# Editing a minibinder against an FAD-binding domain protein

Target, an FAD-binding domain-containing protein from the Terrabacteria group (possibly one domain of it): MRDVGLKRGRLYELMHGGRGLLLDQTGRLSVAGWADRVDHVVDESRELDVPAVLLRPDGHVAWVGEDQQDLRVLLPKWFGAAVS

Starting binder, 64 residues: HRRITAEELRAEADIKDEFDERAREGVSESLKRRARRLLERMRREGVPVLSPGFEEFLRRLEAQ

Co-folded model of the target and the binder:
């Protein structure tokens, strides 16, 4: 995904090497179980017409949606098993 | 820039997802056609949605 502006700054300034990022415009999602590998950013962008997007560490889009169960099914695919 | 739509983000995700799942099996003709169609759409519509380097990835995929 290309860089976009958020209320707190630029998206790529928030991405850390080796980690994923969930940009959550809804504020209703969780990355519990993957917080060691995925940053959760609750913010808004004027440039995005989607509820949430999950980014891989290289900036590729892994998932787009708003359903917590769909996100939980998808997370292990790219980020491995949850940490209990 | 115009707003990025769910369709555009899902197209990027679907192509990259399929490539990563099938990396050991090689690049299918179906995947090459999807990459070609996305590149053509981008050129026609001027959509700057892609991750850094993803356009180059699509070109390499299509050429295989």
């Amino acid at each position: 995904m290309r860089d976009v502006g958020l209320k707190r700054g630029r998206l790529y300034e928030l991405m850390h090497g080796g980690r994923g990022l969930l940009l959550d415009q809804t504020g209703r999602l969780s990355v519990a179980g993957w917080a060691d590998r995925v940053d959760h950013v609750v913010d808004e962008s004027r440039e995005l017409d989607v509820p949430a997007v999950l980014l891989r560490p290289d900036g590729h889009v892994a998932w787009v949606g708003e359903d917590q169960q769909d996100l939980r099914v998808l997370l292990p695919k790219w980020f491995g098993a949850a940490v209990s | 820039h115009r707003r990025i739509t769910a369709e555009e983000l899902r197209a990027e995700a679907d192509i990259k997802d399929e490539f990563d799942e099938r990396a050991r099996e090689g690049v299918s003709e179906s995947l090459k056609r999807r990459a070609r169609r996305l590149l053509e759409r981008m050129r026609r519509e001027g959509v700057p949605v892609l991750s850094p380097g993803f356009e180059e990835f699509l070109r390499r995929l299509e050429a295989q």

The target site combines an N-terminal stretch, a loop from Arg46 to Val50, and a patch around Arg56, His60, Val61 and Trp78. Every structure and outcome here is a model's prediction rather than an experimental result. Each mutant is built from, and compared with, the best design so far: the incumbent.

## The binder's loops and neighboring helices

Problem: Does Pro52→Leu retain, exceed or fall short of the starting design's predicted binding?

Solution: It falls short. Leucine frees the backbone in helix 3 from proline's ring, but neither design docks convincingly, so contacts cannot explain the loss.

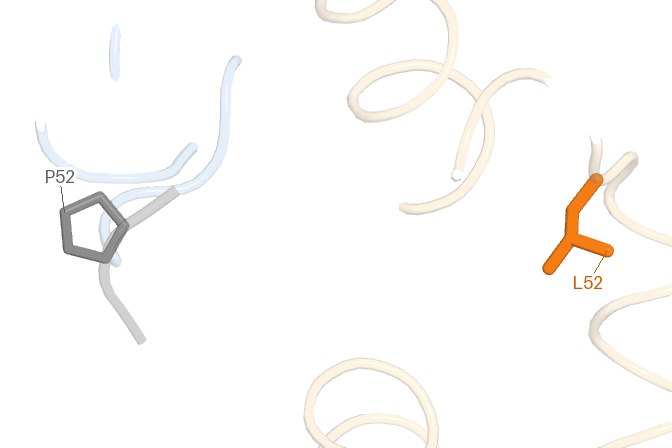
Pro52→Leu, with the old binder overlaid on the new pose, old side chain gray and new orange; target residues, blue in close-ups, are too distant to appear. Only one of the repeated predictions is pictured each time, with dashes for its possible hydrogen bonds; the discussion ignores those that don't recur across predictions.

Problem: Is the modelled effect of Ile4→Arg on affinity enhancing, neutral or detrimental?

Solution: Detrimental. A hydrophobic loop residue becomes long and charged, but with the binder's placement still uncertain, the cause stays open.

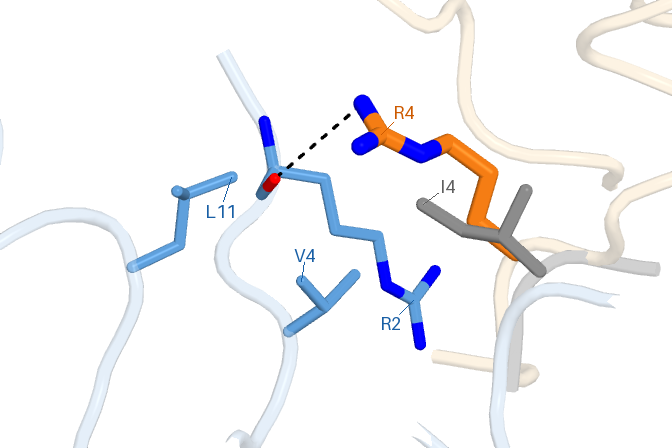
Ile4→Arg near target Arg2, Val4 and Leu11, with the old binder overlaid on the new pose.

Problem: Would Glu12→Pro/Phe54→Asn be a step backward?

Solution: Yes, predicted binding worsens. Proline may disrupt helix 1, and helix 3 loses an aromatic ring. There is no reliable pose, and neither edit can be singled out.

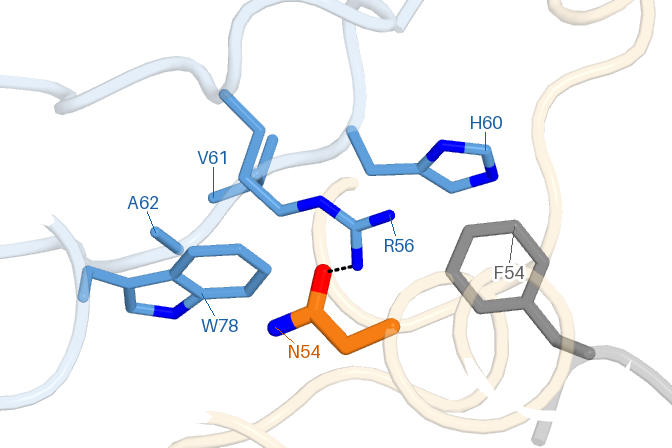
Phe54→Asn near target Arg56, His60 and Trp78, with the old binder overlaid on the new pose.

Problem: Should the Ser51→Thr mutant bind worse than the incumbent?

Solution: No, it is predicted to bind better and becomes the incumbent. A credible pose emerges, in which this loop threonine hydrogen-bonds to the target's Met1 backbone and rests against Met1 and His60. Threonine keeps serine's hydroxyl and adds a methyl group, which may improve packing and steady the loop.

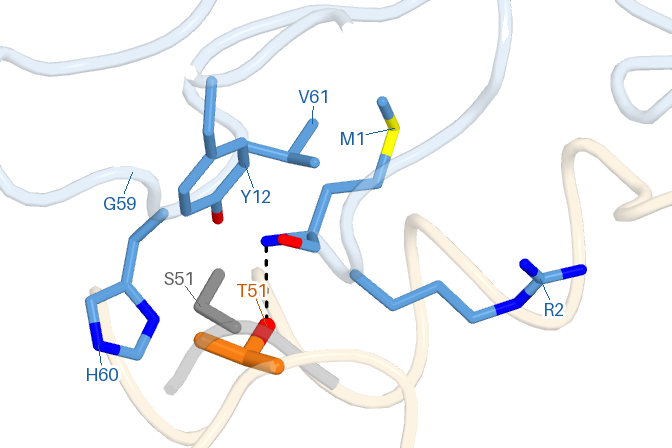
Ser51→Thr with target Met1, Arg2, Tyr12 and His60.

Problem: What does Glu8→Asp do to predicted binding?

Solution: Improves it, so the edit is carried forward. Neither acid in helix 1 makes lasting target contact. Binder His1 gains packing against target Arg2, while binder Arg3 loses it against target Leu48, a trade that does not clearly explain the gain.

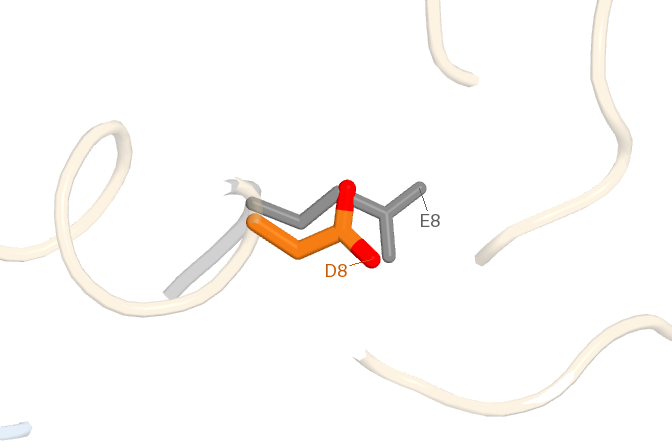
Glu8→Asp, with no target residue near enough to draw.

Problem: Does Glu45→Asp/Val49→Phe match, exceed or trail the incumbent's predicted binding?

Solution: It exceeds it, and both edits stay. Position 45, in helix 2, makes no steady contact either way. In the loop, Val49 only grazes target Met1 and Arg2, whereas Phe49 forms a backbone-to-backbone hydrogen bond with Arg2. Binder Arg3 and Thr51 gain packing on target Leu48 and Met1 respectively, while binder His1 loses its contact. Better loop positioning is plausible, though neither edit is tested alone.

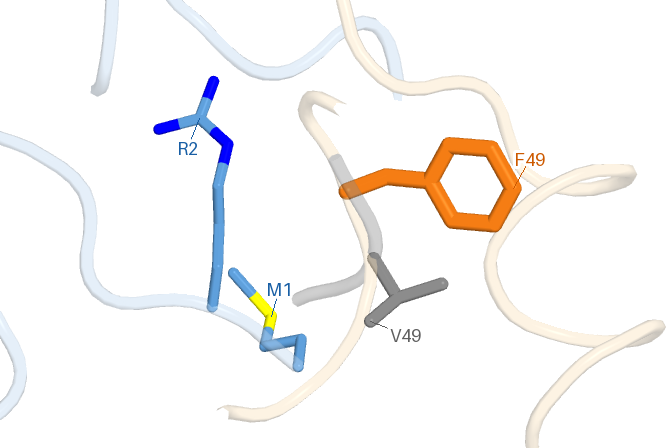
Val49→Phe with target Met1 and Arg2.

## Around the target's N-terminus, Leu48 and His60

Problem: Is Ile4→Leu/Ala13→Val enhancing, neutral or detrimental for computed affinity?

Solution: Strongly detrimental. Loop residue 4 keeps its packing on target Arg2 and Leu48 and its backbone bonds to Glu47 and Asp49. Residue 13, in helix 1, still meets target Val61. Elsewhere, despite new polar contacts, binder Asp17 loses packing on target Trp78, binder Thr51 loses packing on target Met1, and binder Glu21 loses its salt bridge to target Lys77. The altered shapes may nudge a close fit out of alignment.

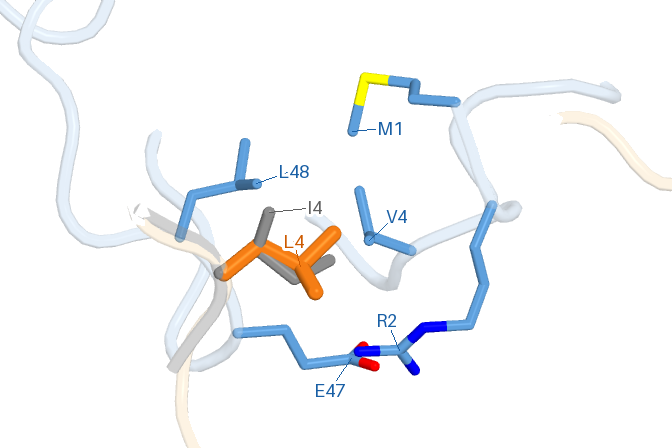
Ile4→Leu with target Arg2, Glu47 and Leu48.

Problem: Would Arg3→Trp/Thr51→Gln set this binder back?

Solution: Yes, predicted binding worsens sharply. Binder Arg3 hydrogen-bonds to the backbone of target Arg46 and Leu48 and lies along Glu47 to Asp49; tryptophan keeps only the Asp49 packing. Gln51 trades the bond to target Met1 for bonds to Asp58 and His60, and backbone pairing with target Arg2 slips from binder residues 48 and 49 to 50. Either loop edit could be responsible.

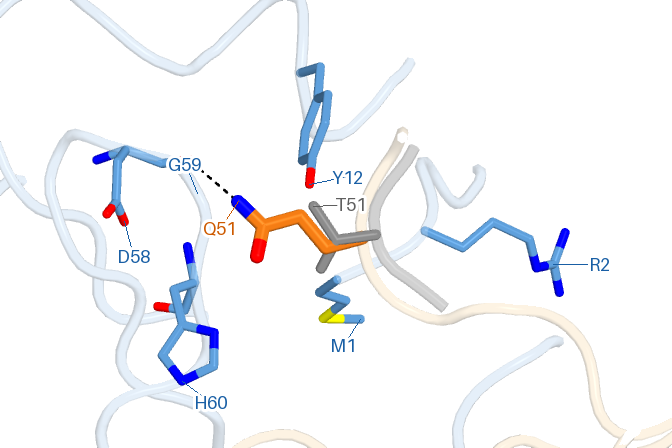
Thr51→Gln with target Met1, Asp58 and His60.

Problem: Should we expect Arg59→Glu to bind worse than the incumbent?

Solution: Yes, the prediction is far worse. Neither side chain in helix 3 holds onto the target, so contacts offer no explanation. The charge reversal might disturb the binder's own fold.

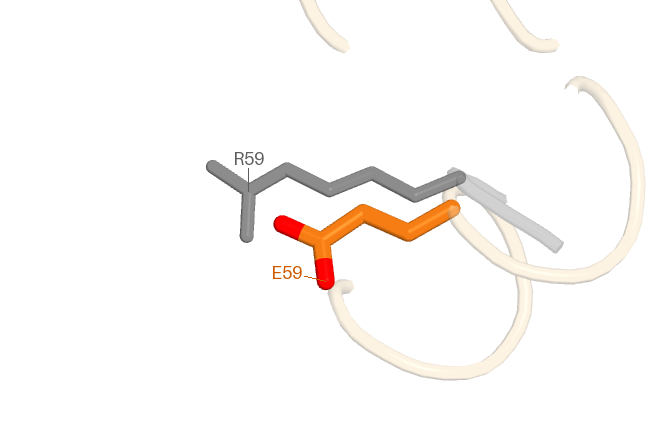
Arg59→Glu, with no target residue close enough to show.

Problem: What is the predicted effect of Ser30→Glu on binding?

Solution: Neutral, and the incumbent stays. This helix 2 position has no lasting target contact before or after, which may be why it tolerates a charge.

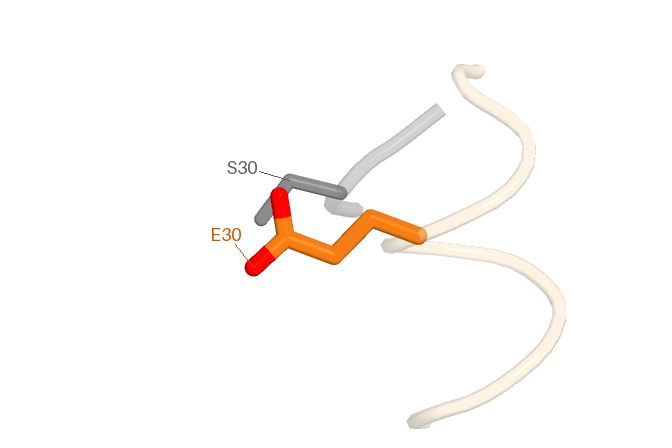
Ser30→Glu, with no target residue in drawing range.

Problem: Does Phe54→Val retain, exceed or fall short of the incumbent's modelled binding?

Solution: It falls far short. The phenylalanine in helix 3 leans on target His60, a contact the smaller valine loses. Binder Ile4, Asp17 and Glu21 also lose contacts with target Arg2, Trp78 and Lys77 respectively, suggesting wider loosening in this sequence background.

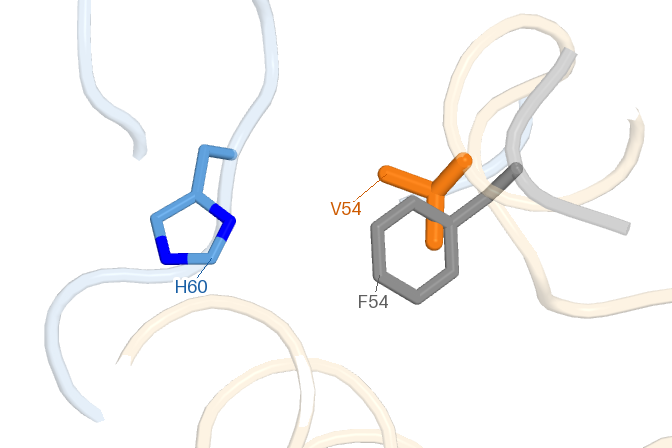
Phe54→Val with target His60.

Problem: How does Phe49→Val/Thr51→Ser rate for predicted affinity: enhancing, neutral or detrimental?

Solution: Detrimental, by a wide margin. Both loop positions revert to their starting residues. Val49 loses the backbone bond to target Arg2, while Ser51 keeps its hold on target Met1 but stops packing against His60. This supports the loop's importance without separating the two edits.

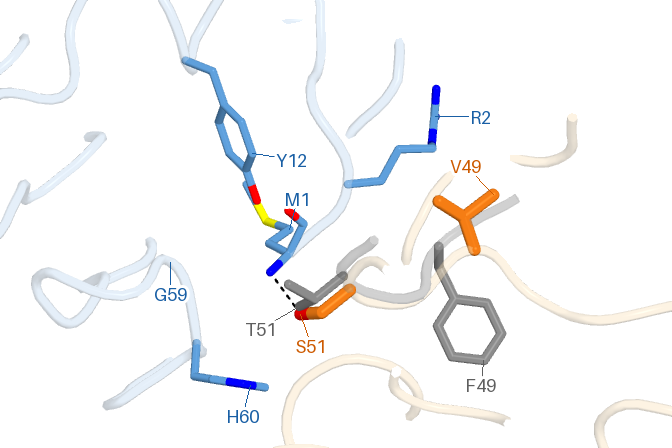
Phe49→Val/Thr51→Ser with target Met1, Arg2 and His60.

Problem: Would Ile4→Met/Pro48→Phe be a step backward?

Solution: Yes, a large one for predicted binding. In the incumbent, Ile4 pairs with the backbone of target Glu47 and Asp49, and Pro48's backbone bonds to target Arg2. The mutant has no dependable pose at all. Branched isoleucine and rigid proline may help hold their loops in shape.

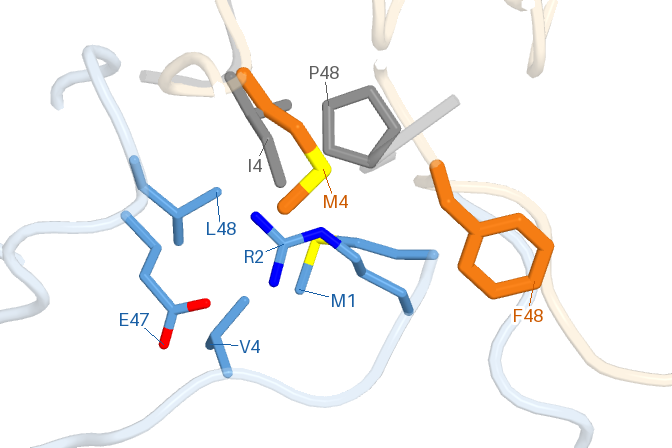
Ile4→Met/Pro48→Phe with target Arg2, Glu47 and Leu48.

## The target's Arg56 to Val61 loop

Problem: Should Glu12→Met/Phe54→Val bind worse than the incumbent?

Solution: No, it is predicted to bind better, and both edits are carried forward. In helix 1, Glu12 only brushes target Met1 and His60, whereas Met12 packs against target Val61, a natural hydrophobic partner. Val54 gives up phenylalanine's packing and just skims target Gly59 and His60. The pose shifts: binder Pro48 gains target Asp3 and Glu47, and binder Leu50 gains target Leu11, while binder Ile4, Leu9 and Glu21 each lose a contact. Since Phe54→Val alone does far worse, Met12 makes the difference here, perhaps by favoring a pose that no longer needs the ring.

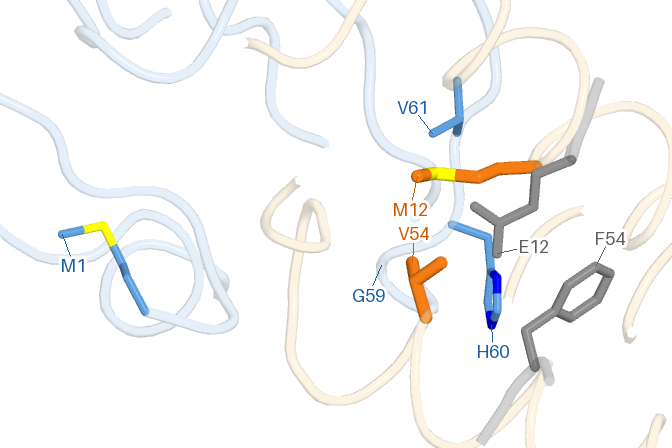
Glu12→Met/Phe54→Val with target Met1, Gly59, His60 and Val61.

Problem: What is the effect of Gly53→Tyr on predicted binding?

Solution: Negative, strongly so. The glycine in helix 3 lightly touches target His60, and with tyrosine the binder no longer docks reliably. There may be no room for a ring.

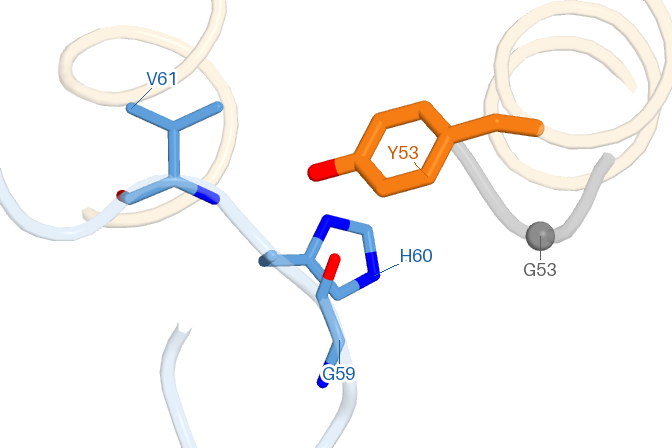
Gly53→Tyr near target Gly59, His60 and Val61, with the mutant overlaid on the earlier pose.

Problem: Does Lys16→Trp match, exceed or fall short of the incumbent's computed binding?

Solution: It falls far short. Lys16, in helix 1, lies against target Arg56 and His60 despite sharing the arginine's positive charge. Tryptophan keeps only the His60 contact, and binder Met12 loses target Val61. A slim, flexible chain seems to matter more than relieving the repulsion.

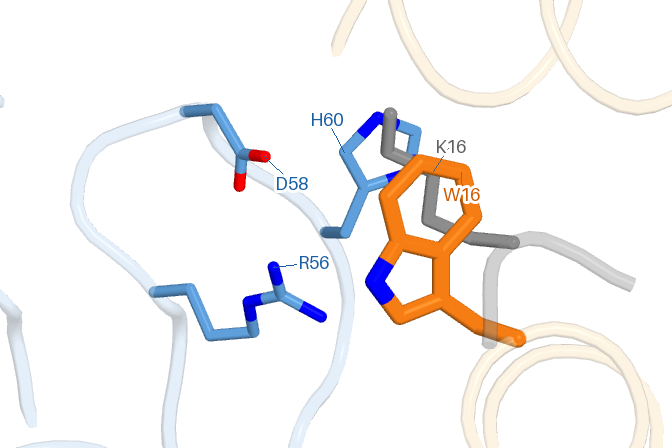
Lys16→Trp with target Arg56, Asp58 and His60.

Problem: Is Asp20→Glu enhancing, neutral or detrimental for predicted affinity?

Solution: Severely detrimental. Both acids in helix 1 form a salt bridge with target Arg56, close to the like-charged Asp58. Binder Lys16 gains a bridge to that aspartate, but binder Met12 loses target Val61 and binder Phe49 loses its backbone bond to target Arg2. One extra methylene may preserve the local pairing while displacing the binder.

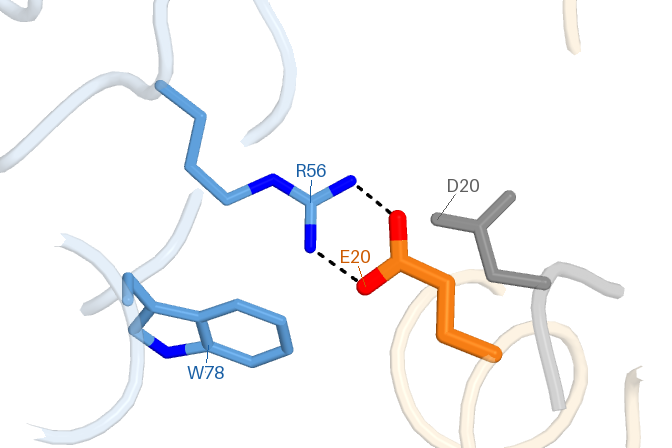
Asp20→Glu with target Arg56 and Trp78.

## The whole interface

The best design overall carries Glu8→Asp/Glu12→Met/Glu45→Asp/Val49→Phe/Ser51→Thr/Phe54→Val. Its predicted binding is far better than the starting design's, and its interface is confidently modelled.

Final binder: HRRITAEDLRAMADIKDEFDERAREGVSESLKRRARRLLERMRRDGVPFLTPGVEEFLRRLEAQ

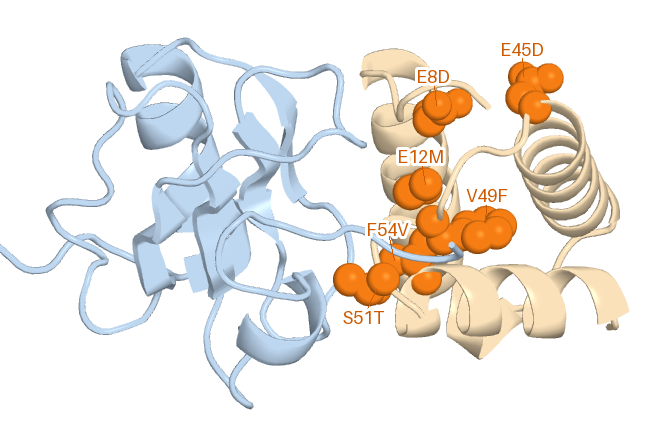
The final complex, with the target pale blue, the binder pale orange and side chains that differ from the start as orange spheres.

The predictions favor a binder that holds this target with two loops and a helix face. In the first loop, Arg3 bonds to the target backbone and forms a salt bridge with target Asp49, while branched, hydrophobic Ile4 covers target Leu48 and pairs backbones with its neighbors. In the second, Pro48 and the Phe49 backbone engage target Arg2, hydrophobic Leu50 meets target Leu11 and Leu55, and compact Thr51 joins the adjacent Pro52 on target Tyr12.

Along helix 1, they favor nonpolar Leu9, Met12 and Ala13 around target Val61, then flexible Lys16 and the short acids Asp17 and Asp20 at target Arg56. Helix 3 offers target His60 the aromatic Phe57, with tiny Gly53 nearby.

They disfavor bulky rings at binder positions 16 and 53, a longer acid at 20, charge reversal at 59, and valine at 54 without Met12. Every mutant that replaces Arg3, Ile4, Pro48 or Pro52 also fares worse, though often with a second edit present, so those residues are best kept.